Antibody variants against an ArsR family regulator

The binder, an antibody Fv, covers a mostly helical surface on an ArsR family transcriptional regulator from Alphaproteobacteria, where nonpolar side chains lie among glutamates. Every structure and binding outcome here comes from computation, with no experimental measurement behind it.

Target sequence: MMGNASDAAALLKALAHEGRLMILCYLAAEGELSVGALEELLGKRQAAVSQLLSRLREDRLVIARRDGKTVYYSLADGPATEVLETLHNIYCS

Starting design: VH: QVQLVQSGAEVKKPGASVKVSCKASGNTSPNYYFNWMRQAPGQGLEWMGWISTSKGTTTYADKFQGRVTFTLDTSISTAYMELSRLRSDDTAVYYCARSHGFGGGSPSHLDIWGQGTLVTVSS VL: DVVMTQSPLSLPVTLGQPASISCRSSQSIPEIFNMTFLHWYLQKPGQSPQLLIYLLSRRYSGVPDRFSGSGSGTDFTLKISRVEAEDVGVYYCMQSQHLPLTFGQGTKLEIK

The two are predicted to dock like this:
């Protein structure tokens, strides 16, 4: 019981940031994106986007794949996708 | 690089069923959807529905509800579309295509398309 | 269902000249989370459709920068700054904000 509530709270804390939430929404829609693509979509500098991605990776919400010199990010398996779907349905329908 | 390869052309009589396969190969991210579309000769594109690769859940366009069934064999990365009680106006090229996005809600763009499968329904 | 209406349906263009294709939706396709679920496809003769522009204005991998998409609400436009021979085919808009997914009826681009 306590472990489940703690896990849920950690997920909600990870999602409670506009920049991180936007990254997750773009990844859900696109499948995967490079840091450069995210810079363009968010209108933010590389350093800011890299910091957001680093925190998402630490929270195990994204995974990275290297293809040559380019790193691509996508959503990790887990409950975040269902929460993102709920938010999208509430605000985007 | 992801490819979608569909099964070959089919000739069917009215009242029969057809089952078209769509095999995904290459690296794919988790949580994507197989979408099915059709295109009658000389006509535009019509979405038939989708199946989630992660959940196996399906959404069918109302026009096809009750006649179409989507299934998935994750062990071979293959989706199937079965259309029953075929009519002559079901003659079309049937396409599968991949999307990402939020399941049940707003699927995103169709980024990878299969080569198409001609289904001809004639008596 | 959201009806997508394209104009023109037939578009003869001289090589090297610009082309513009309009797509109008029967319901609003809003921009939410900086995403507008409106996409453009090209079906070249004898081929399956291929993605050109997604999420309103994003060019898919390998699509030349002479293609651009824009619009809002119910009015959307695909522009080709300089038409080339390989641009021949039928262009479709598609919306994915509302189920079912719906396509425009297509715009056939030909070189005159």
């Amino acid at each position: 019981m306590m472990g489940n509530a703690s896990d849920a709270a950690a997920l909600l804390k990870a999602l409670a940031h506009e920049g991180r939430l936007m990254i997750l929404c773009y990844l859900a829609a696109e499948g995967e994106l490079s840091v450069g693509a995210l810079e363009e979509l968010l209108g933010k500098r590389q350093a800011a986007v890299s910091q957001l991605l680093s925190r998402l990776r630490e929270d195990r919400l994204v995974i990275a794949r290297r293809d040559g010199k380019t790193v691509y990010y996508s959503l990790a398996d887990g409950p975040a996708t269902e929460v993102l779907e709920t938010l999208h349905n509430i605000y985007c329908s | 690089q992801v490819q979608l390869v569909q099964s070959g052309a089919e000739v069917k009589k009215p009242g029969a069923s057809v089952k078209v396969s769509c095999k995904a190969s290459g690296n794919t991210s988790p949580n994507y959807y197989f979408n099915w579309m059709r295109q009658a000769p000389g006509q535009g594109l019509e979405w038939m529905g989708w199946i989630s690769t992660s959940k196996g859940t399906t959404t069918y366009a109302d026009k096809f509800q009750g006649r179409v069934t989507f299934t998935l064999d994750t062990s071979i990365s293959t989706a199937y579309m079965e259309l029953s009680r075929l009519r002559s106006d079901d003659t079309a090229v049937y396409y599968c295509a991949r999307s990402h996005g939020f399941g049940g809600g707003s699927p995103s763009h169709l980024d990878i398309w299969g080569q198409g499968t001609l289904v001809t329904v004639s008596s | 269902d959201v009806v997508m209406t394209q104009s023109p349906l037939s578009l003869p263009v001289t090589l090297g000249q610009p082309a513009s294709i309009s797509c109008r939706s029967s319901q609003s396709i809003p921009e939410i989370f900086n995403m507008t679920f409106l996409h453009w496809y090209l079906q070249k003769p004898g081929q399956s459709p291929q993605l050109l522009i997604y999420l309103l204005s994003r060019r898919y991998s390998g699509v030349p920068d002479r293609f651009s998409g824009s619009g809002s609400g119910t009015d959307f436009t695909l522009k080709i700054s300089r038409v080339e021979a390989e641009d021949v085919g039928v262009y479709y808009c598609m919306q994915s904000q509302h189920l079912p997914l719906t396509f425009g009826q297509g715009t056939k681009l030909e070189i005159k």

Numbering is sequential along each chain. Binder residues are marked HC (heavy chain) or LC (light chain), and unmarked residues are the target's. Each variant is made from, and compared with, the incumbent, the best design so far.

1. Problem: HC serine 29 goes to isoleucine and HC asparagine 31 to arginine. The serine grazes Gly31, and the asparagine grazes Asp77 and Thr81. How does predicted binding respond? Solution: It is stronger, and both swaps are kept. The isoleucine rests against Gly31 and Glu32, while the arginine lies along Thr81 and takes over a salt bridge to Glu85 from HC Lys55. Longer reach probably helps, though neither swap is tested alone.

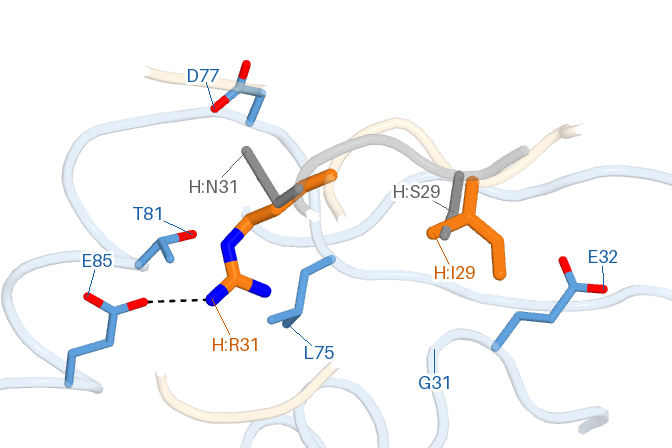
HC serine 29 to isoleucine and HC asparagine 31 to arginine, with old side chains gray, new ones orange and target residues, including Gly31, Glu32, Thr81 and Glu85, blue. Throughout, dashed lines are the polar contacts of just the one model drawn; the text goes by what most predictions agree on, which may be fewer bonds.

2. Problem: HC glycine 101, whose backbone hydrogen-bonds to that of Ala28, becomes valine. LC isoleucine 32, against Cys92, becomes aspartate. What follows? Solution: Predicted affinity is far lower, and the incumbent stays. The model finds no reliable placement. Crowding by valine or charge at a nonpolar contact could be responsible.

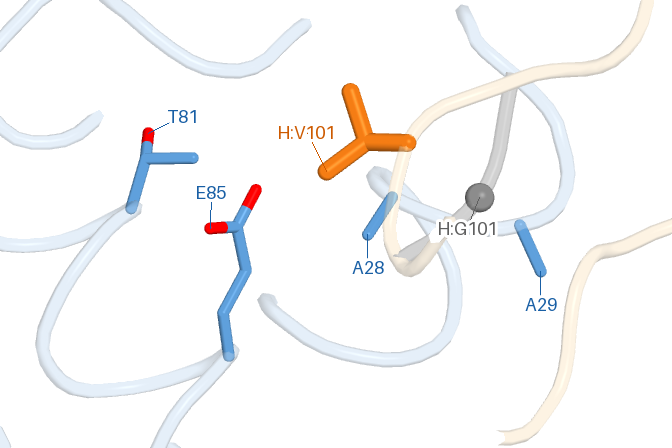
HC glycine 101 to valine, with target Ala28, Ala29, Thr81 and Glu85.

3. Problem: HC threonine 28, hydrogen-bonded to Arg65, changes to tryptophan. HC phenylalanine 102, nestled among Cys25, Ala28, Leu84, Glu85 and His88, changes to aspartate. How does this variant rank? Solution: Far below the incumbent in predicted binding, with no dependable structure. Aspartate seems a poor substitute for a ring in a partly nonpolar pocket, though the tryptophan may also cost something.

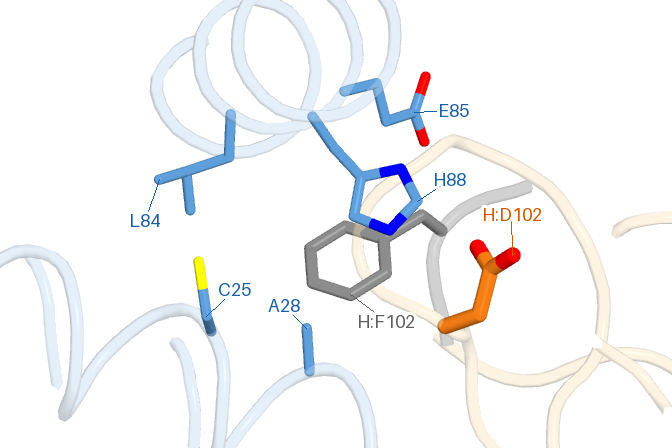
HC phenylalanine 102 to aspartate, with target Cys25, Ala28, Leu84 and His88.

4. Problem: The swaps are HC lysine 55 to aspartate and HC serine 106 to tyrosine. The lysine forms a salt bridge with Glu82, and the serine hydrogen-bonds to His88. What is the effect? Solution: Predicted binding is weaker, so neither is kept. Tyrosine meets His88 and hydrogen-bonds to Asn89, but aspartate finds no lasting partner, and HC Arg31 and HC Tyr33 lose their bonds to Glu85. Reversing a charge beside Glu82 plausibly outweighs the new contacts.

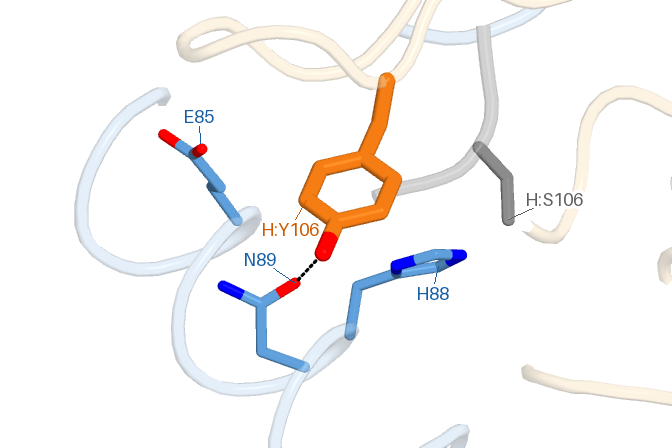
HC serine 106 to tyrosine, with target Glu85, His88 and Asn89.

5. Problem: HC serine 54, brushing Asp77, becomes aspartate. HC serine 108, hydrogen-bonded to the Ala29 backbone, becomes asparagine. Which way does predicted affinity move? Solution: It is lower, and the incumbent holds. The aspartate makes no consistent contact, and the asparagine touches Ala29 without the hydrogen bond. Bonds elsewhere to Glu85 and Asn89 also go, so lost polar contacts are the likely cause.

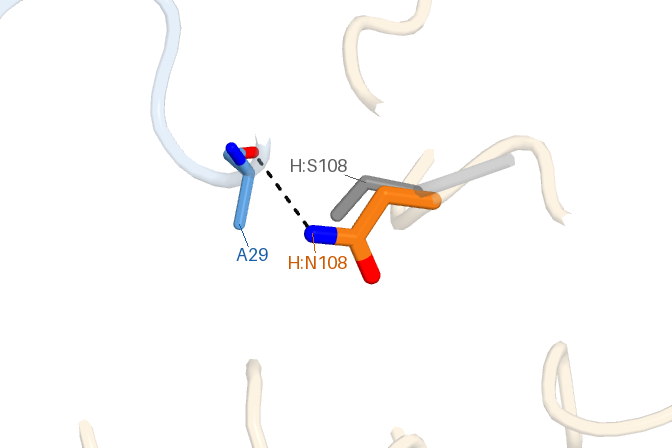
HC serine 108 to asparagine, with target Ala29.

6. Problem: HC serine 106, bonded to His88, changes to leucine, and LC isoleucine 32, against Cys92, to valine. What results? Solution: Predicted affinity is higher, making this the incumbent. Leucine lies against Glu85 and His88, and its backbone joins those of HC Gly104 and HC Gly105 in bonding to Glu85, which HC Arg31 and HC Tyr33 release. Valine touches His88, Tyr91 and Cys92. Together the swaps appear to seat both loops better along this helix.

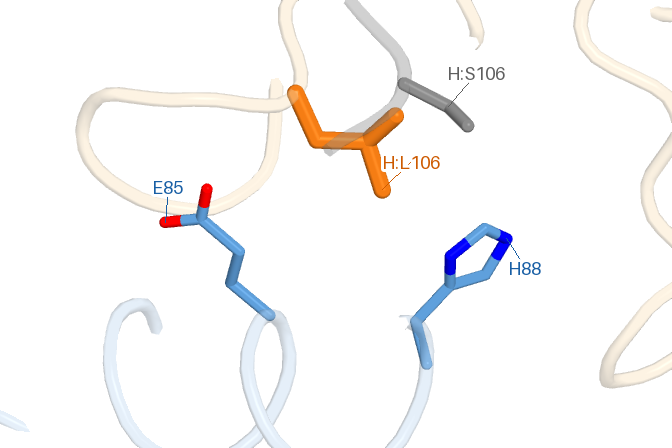
HC serine 106 to leucine, with target Glu85 and His88.

7. Problem: LC leucine 55, skimming Ala29 and Glu30, goes to tryptophan. LC glutamine 97, skimming His88 and Cys92, goes to asparagine. How does the pair fare? Solution: Weaker predicted binding rules it out. Asparagine stays marginal, while tryptophan spreads over Tyr26, Ala29, Glu30 and Leu41. However, LC Arg58 loses its salt bridge to Glu30 and HC Ser108 its bond to Ala29, suggesting that the large ring displaces more useful contacts.

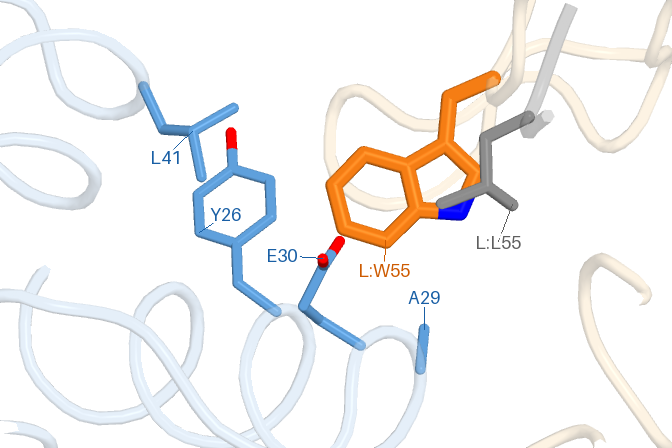
LC leucine 55 to tryptophan, with target Tyr26, Ala29, Glu30 and Leu41.

8. Problem: HC glycine 101, backbone-bonded to Ala28, becomes tyrosine. LC valine 32, touching His88, Tyr91 and Cys92, becomes glutamine. What does the model predict? Solution: Much weaker predicted binding, leaving the incumbent in place. No trustworthy complex emerges. As in variant 2, a side chain at HC 101 may block the close backbone approach, although both variants also put a polar residue at LC 32.

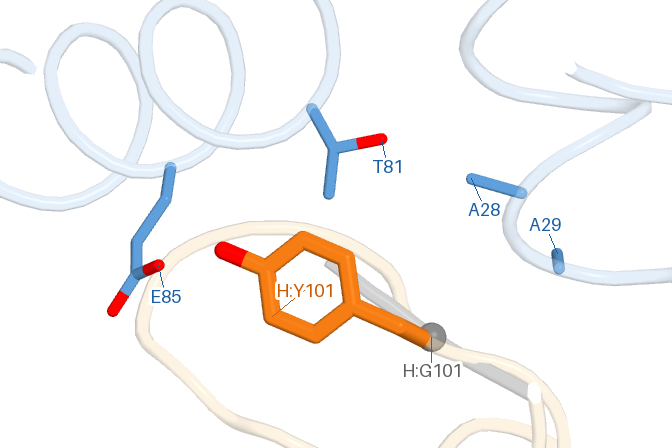
HC glycine 101 to tyrosine, with target Ala28, Ala29, Thr81 and Glu85.

9. Problem: HC isoleucine 29, against Gly31 and Glu32, changes to proline. HC leucine 106, against Glu85 and His88, returns to serine. What happens? Solution: Predicted affinity is lower, and the variant is dropped. Proline keeps the same partners, but HC Thr28 leaves Arg65. Serine only brushes His88, and HC Gly104 loses its bond to Glu85. Proline's rigidity and serine's smaller surface may both contribute.

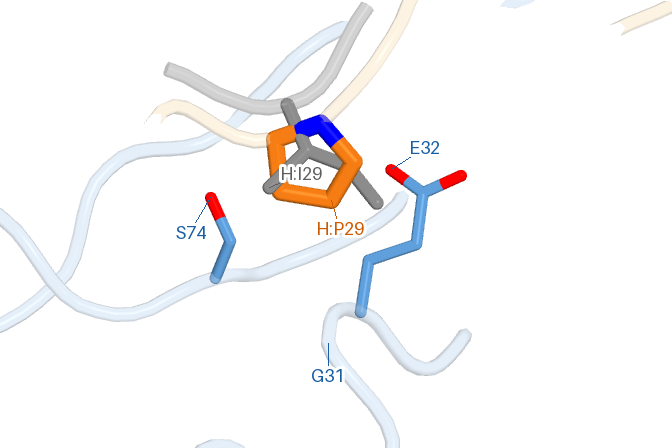
HC isoleucine 29 to proline, with target Gly31, Glu32 and Ser74.

10. Problem: HC lysine 55, paired with Glu82, goes to tyrosine. LC leucine 55, lightly touching Ala29 and Glu30, goes to asparagine. Where does this rank? Solution: Far behind the incumbent in predicted affinity. Tyrosine merely grazes Gly78, Pro79 and Glu82, asparagine grazes Glu30, and the first LC loop loses contacts with Tyr91 and Cys92. As in variant 4, the missing salt bridge probably matters.

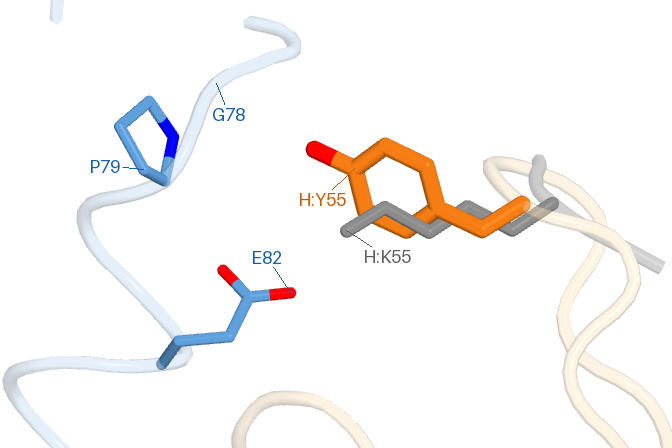
HC lysine 55 to tyrosine, with target Gly78, Pro79 and Glu82.

11. Problem: HC histidine 100, resting on Glu30 and Gly31, becomes tyrosine. HC leucine 106, on Glu85 and His88, becomes serine. What is the outcome? Solution: The variant has weaker predicted binding and is set aside. Tyrosine keeps histidine's partners and serine hydrogen-bonds to His88, but HC Thr28 loses its bond to Arg65 and HC Pro30 leaves Ile63. This second decline with serine hints that leucine suits HC 106 better.

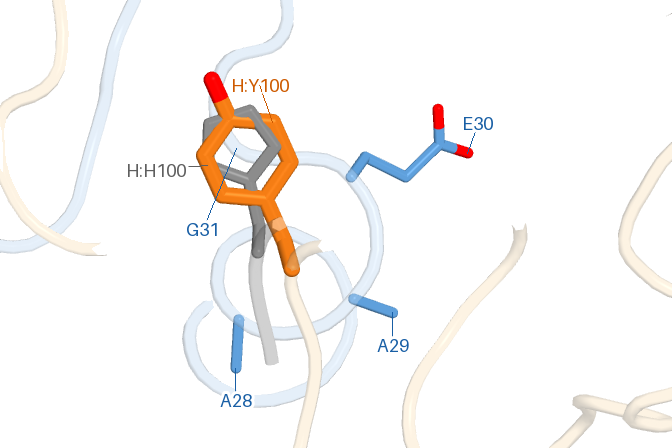
HC histidine 100 to tyrosine, with target Ala28, Ala29, Glu30 and Gly31.

12. Problem: HC isoleucine 29, on Gly31 and Glu32, changes to lysine. LC glutamine 97, just reaching His88 and Cys92, changes to histidine. How is predicted binding affected? Solution: It is far weaker, and neither swap carries forward. Lysine might seem suited to the nearby glutamates, but the modelled placement is too uncertain for contacts to explain the result.

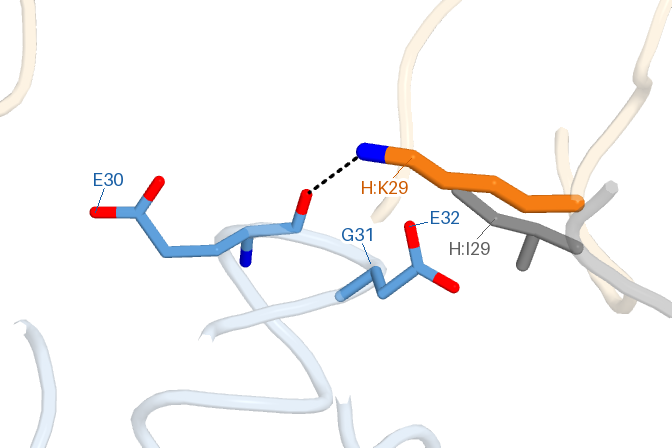
HC isoleucine 29 to lysine, with target Glu30, Gly31 and Glu32.

13. Problem: HC glycine 104, whose backbone bonds to Glu85, becomes arginine. LC leucine 55, grazing Ala29 and Glu30, becomes tyrosine. What comes of this? Solution: The incumbent stays, as predicted affinity is much lower. Arginine retains the backbone bond without adding a salt bridge. Tyrosine rests on Ala29 and bonds to its backbone, while HC Ser108 loses packing there and LC contacts with Tyr91 and Cys92 thin out. A ring at LC 55 may again disturb its neighbours, though arginine could share the blame.

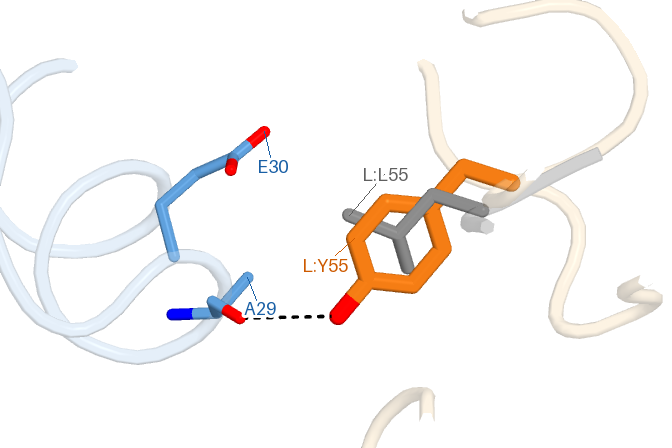
LC leucine 55 to tyrosine, with target Ala29 and Glu30.

14. Problem: HC glycine 104, backbone-bonded to Glu85, goes to glutamate. LC valine 32, against His88, Tyr91 and Cys92, goes to glycine. How does this compare? Solution: Predicted binding is far stronger, and the variant becomes the incumbent. Glutamate keeps the backbone bond, and glycine only skims His88 and Cys92. HC Gly103 gains a backbone bond to Thr81, HC Arg31 touches Thr81 again, and HC Phe102 reaches Ala29. The swapped residues' own contacts do not explain the gain, which may come from the loops settling differently.

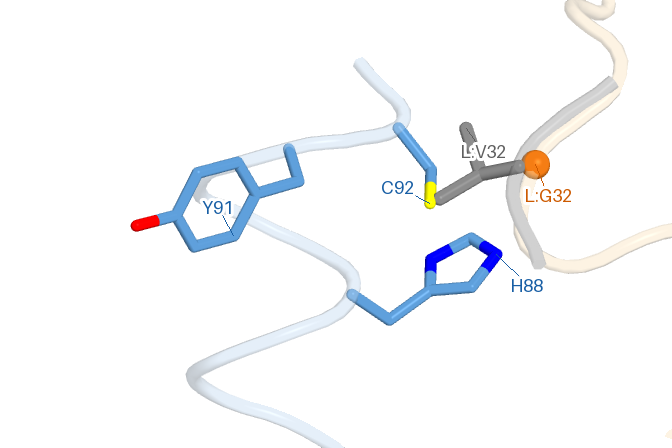
LC valine 32 to glycine, with target His88, Tyr91 and Cys92.

15. Problem: HC serine 108, bonded to the Ala29 backbone, changes to glutamate. HC histidine 109, brushing Ala29 and Glu30, changes to tyrosine. What is the result? Solution: Predicted affinity is far lower, so both swaps are discarded. No reliable complex is modelled. Larger side chains may crowd Ala29, and the added acid may repel Glu30.

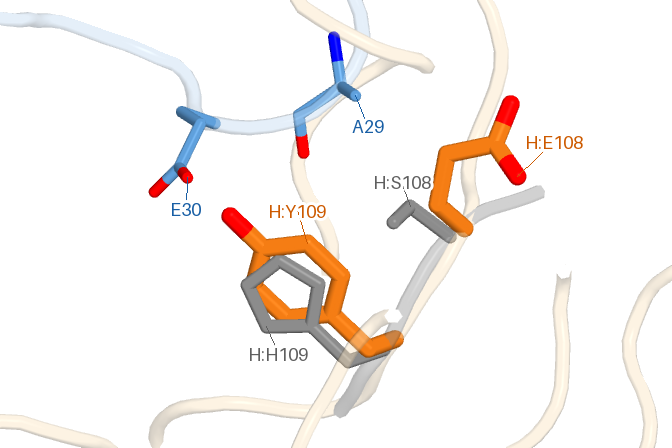
HC serine 108 to glutamate and HC histidine 109 to tyrosine, laid onto the incumbent's pose, with target Ala29 and Glu30.

Variant 14 ranks best overall, with a confidently modelled interface and far stronger predicted binding than the start. It carries forward HC Ile29, HC Arg31, HC Glu104, HC Leu106 and LC Gly32.

Final design: VH: QVQLVQSGAEVKKPGASVKVSCKASGNTIPRYYFNWMRQAPGQGLEWMGWISTSKGTTTYADKFQGRVTFTLDTSISTAYMELSRLRSDDTAVYYCARSHGFGEGLPSHLDIWGQGTLVTVSS VL: DVVMTQSPLSLPVTLGQPASISCRSSQSIPEGFNMTFLHWYLQKPGQSPQLLIYLLSRRYSGVPDRFSGSGSGTDFTLKISRVEAEDVGVYYCMQSQHLPLTFGQGTKLEIK

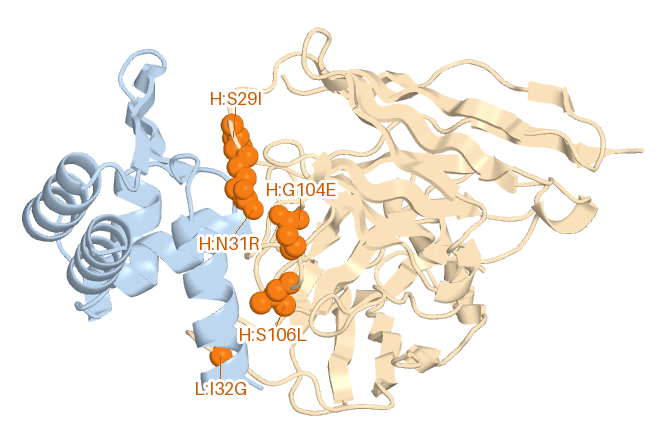
The whole final complex, with the target pale blue, the binder pale orange and side chains that differ from the start as orange spheres.

The predictions favor a third HC loop that lies close against the target's helices. That means glycine at HC 101 by Ala28, an aromatic ring at HC 102 against Cys25 and Leu84, backbone bonds from HC 103 to 105 toward Thr81 and Glu85, leucine at HC 106 on His88, and a small hydrogen-bond donor at HC 108 for Ala29. LC Phe33 covers the patch around Met22 and Tyr91. At the edges, they favor positive charges at HC 55 and LC 58 for Glu82 and Glu30, isoleucine at HC 29 and arginine at HC 31. Glutamate at HC 104 and glycine at LC 32 are favored as a pair.

The predictions count against bulk at HC 101 or HC 108, acids at HC 55 or HC 102, and large rings at LC 55. Because all swaps come in pairs, each preference at a single position remains an inference.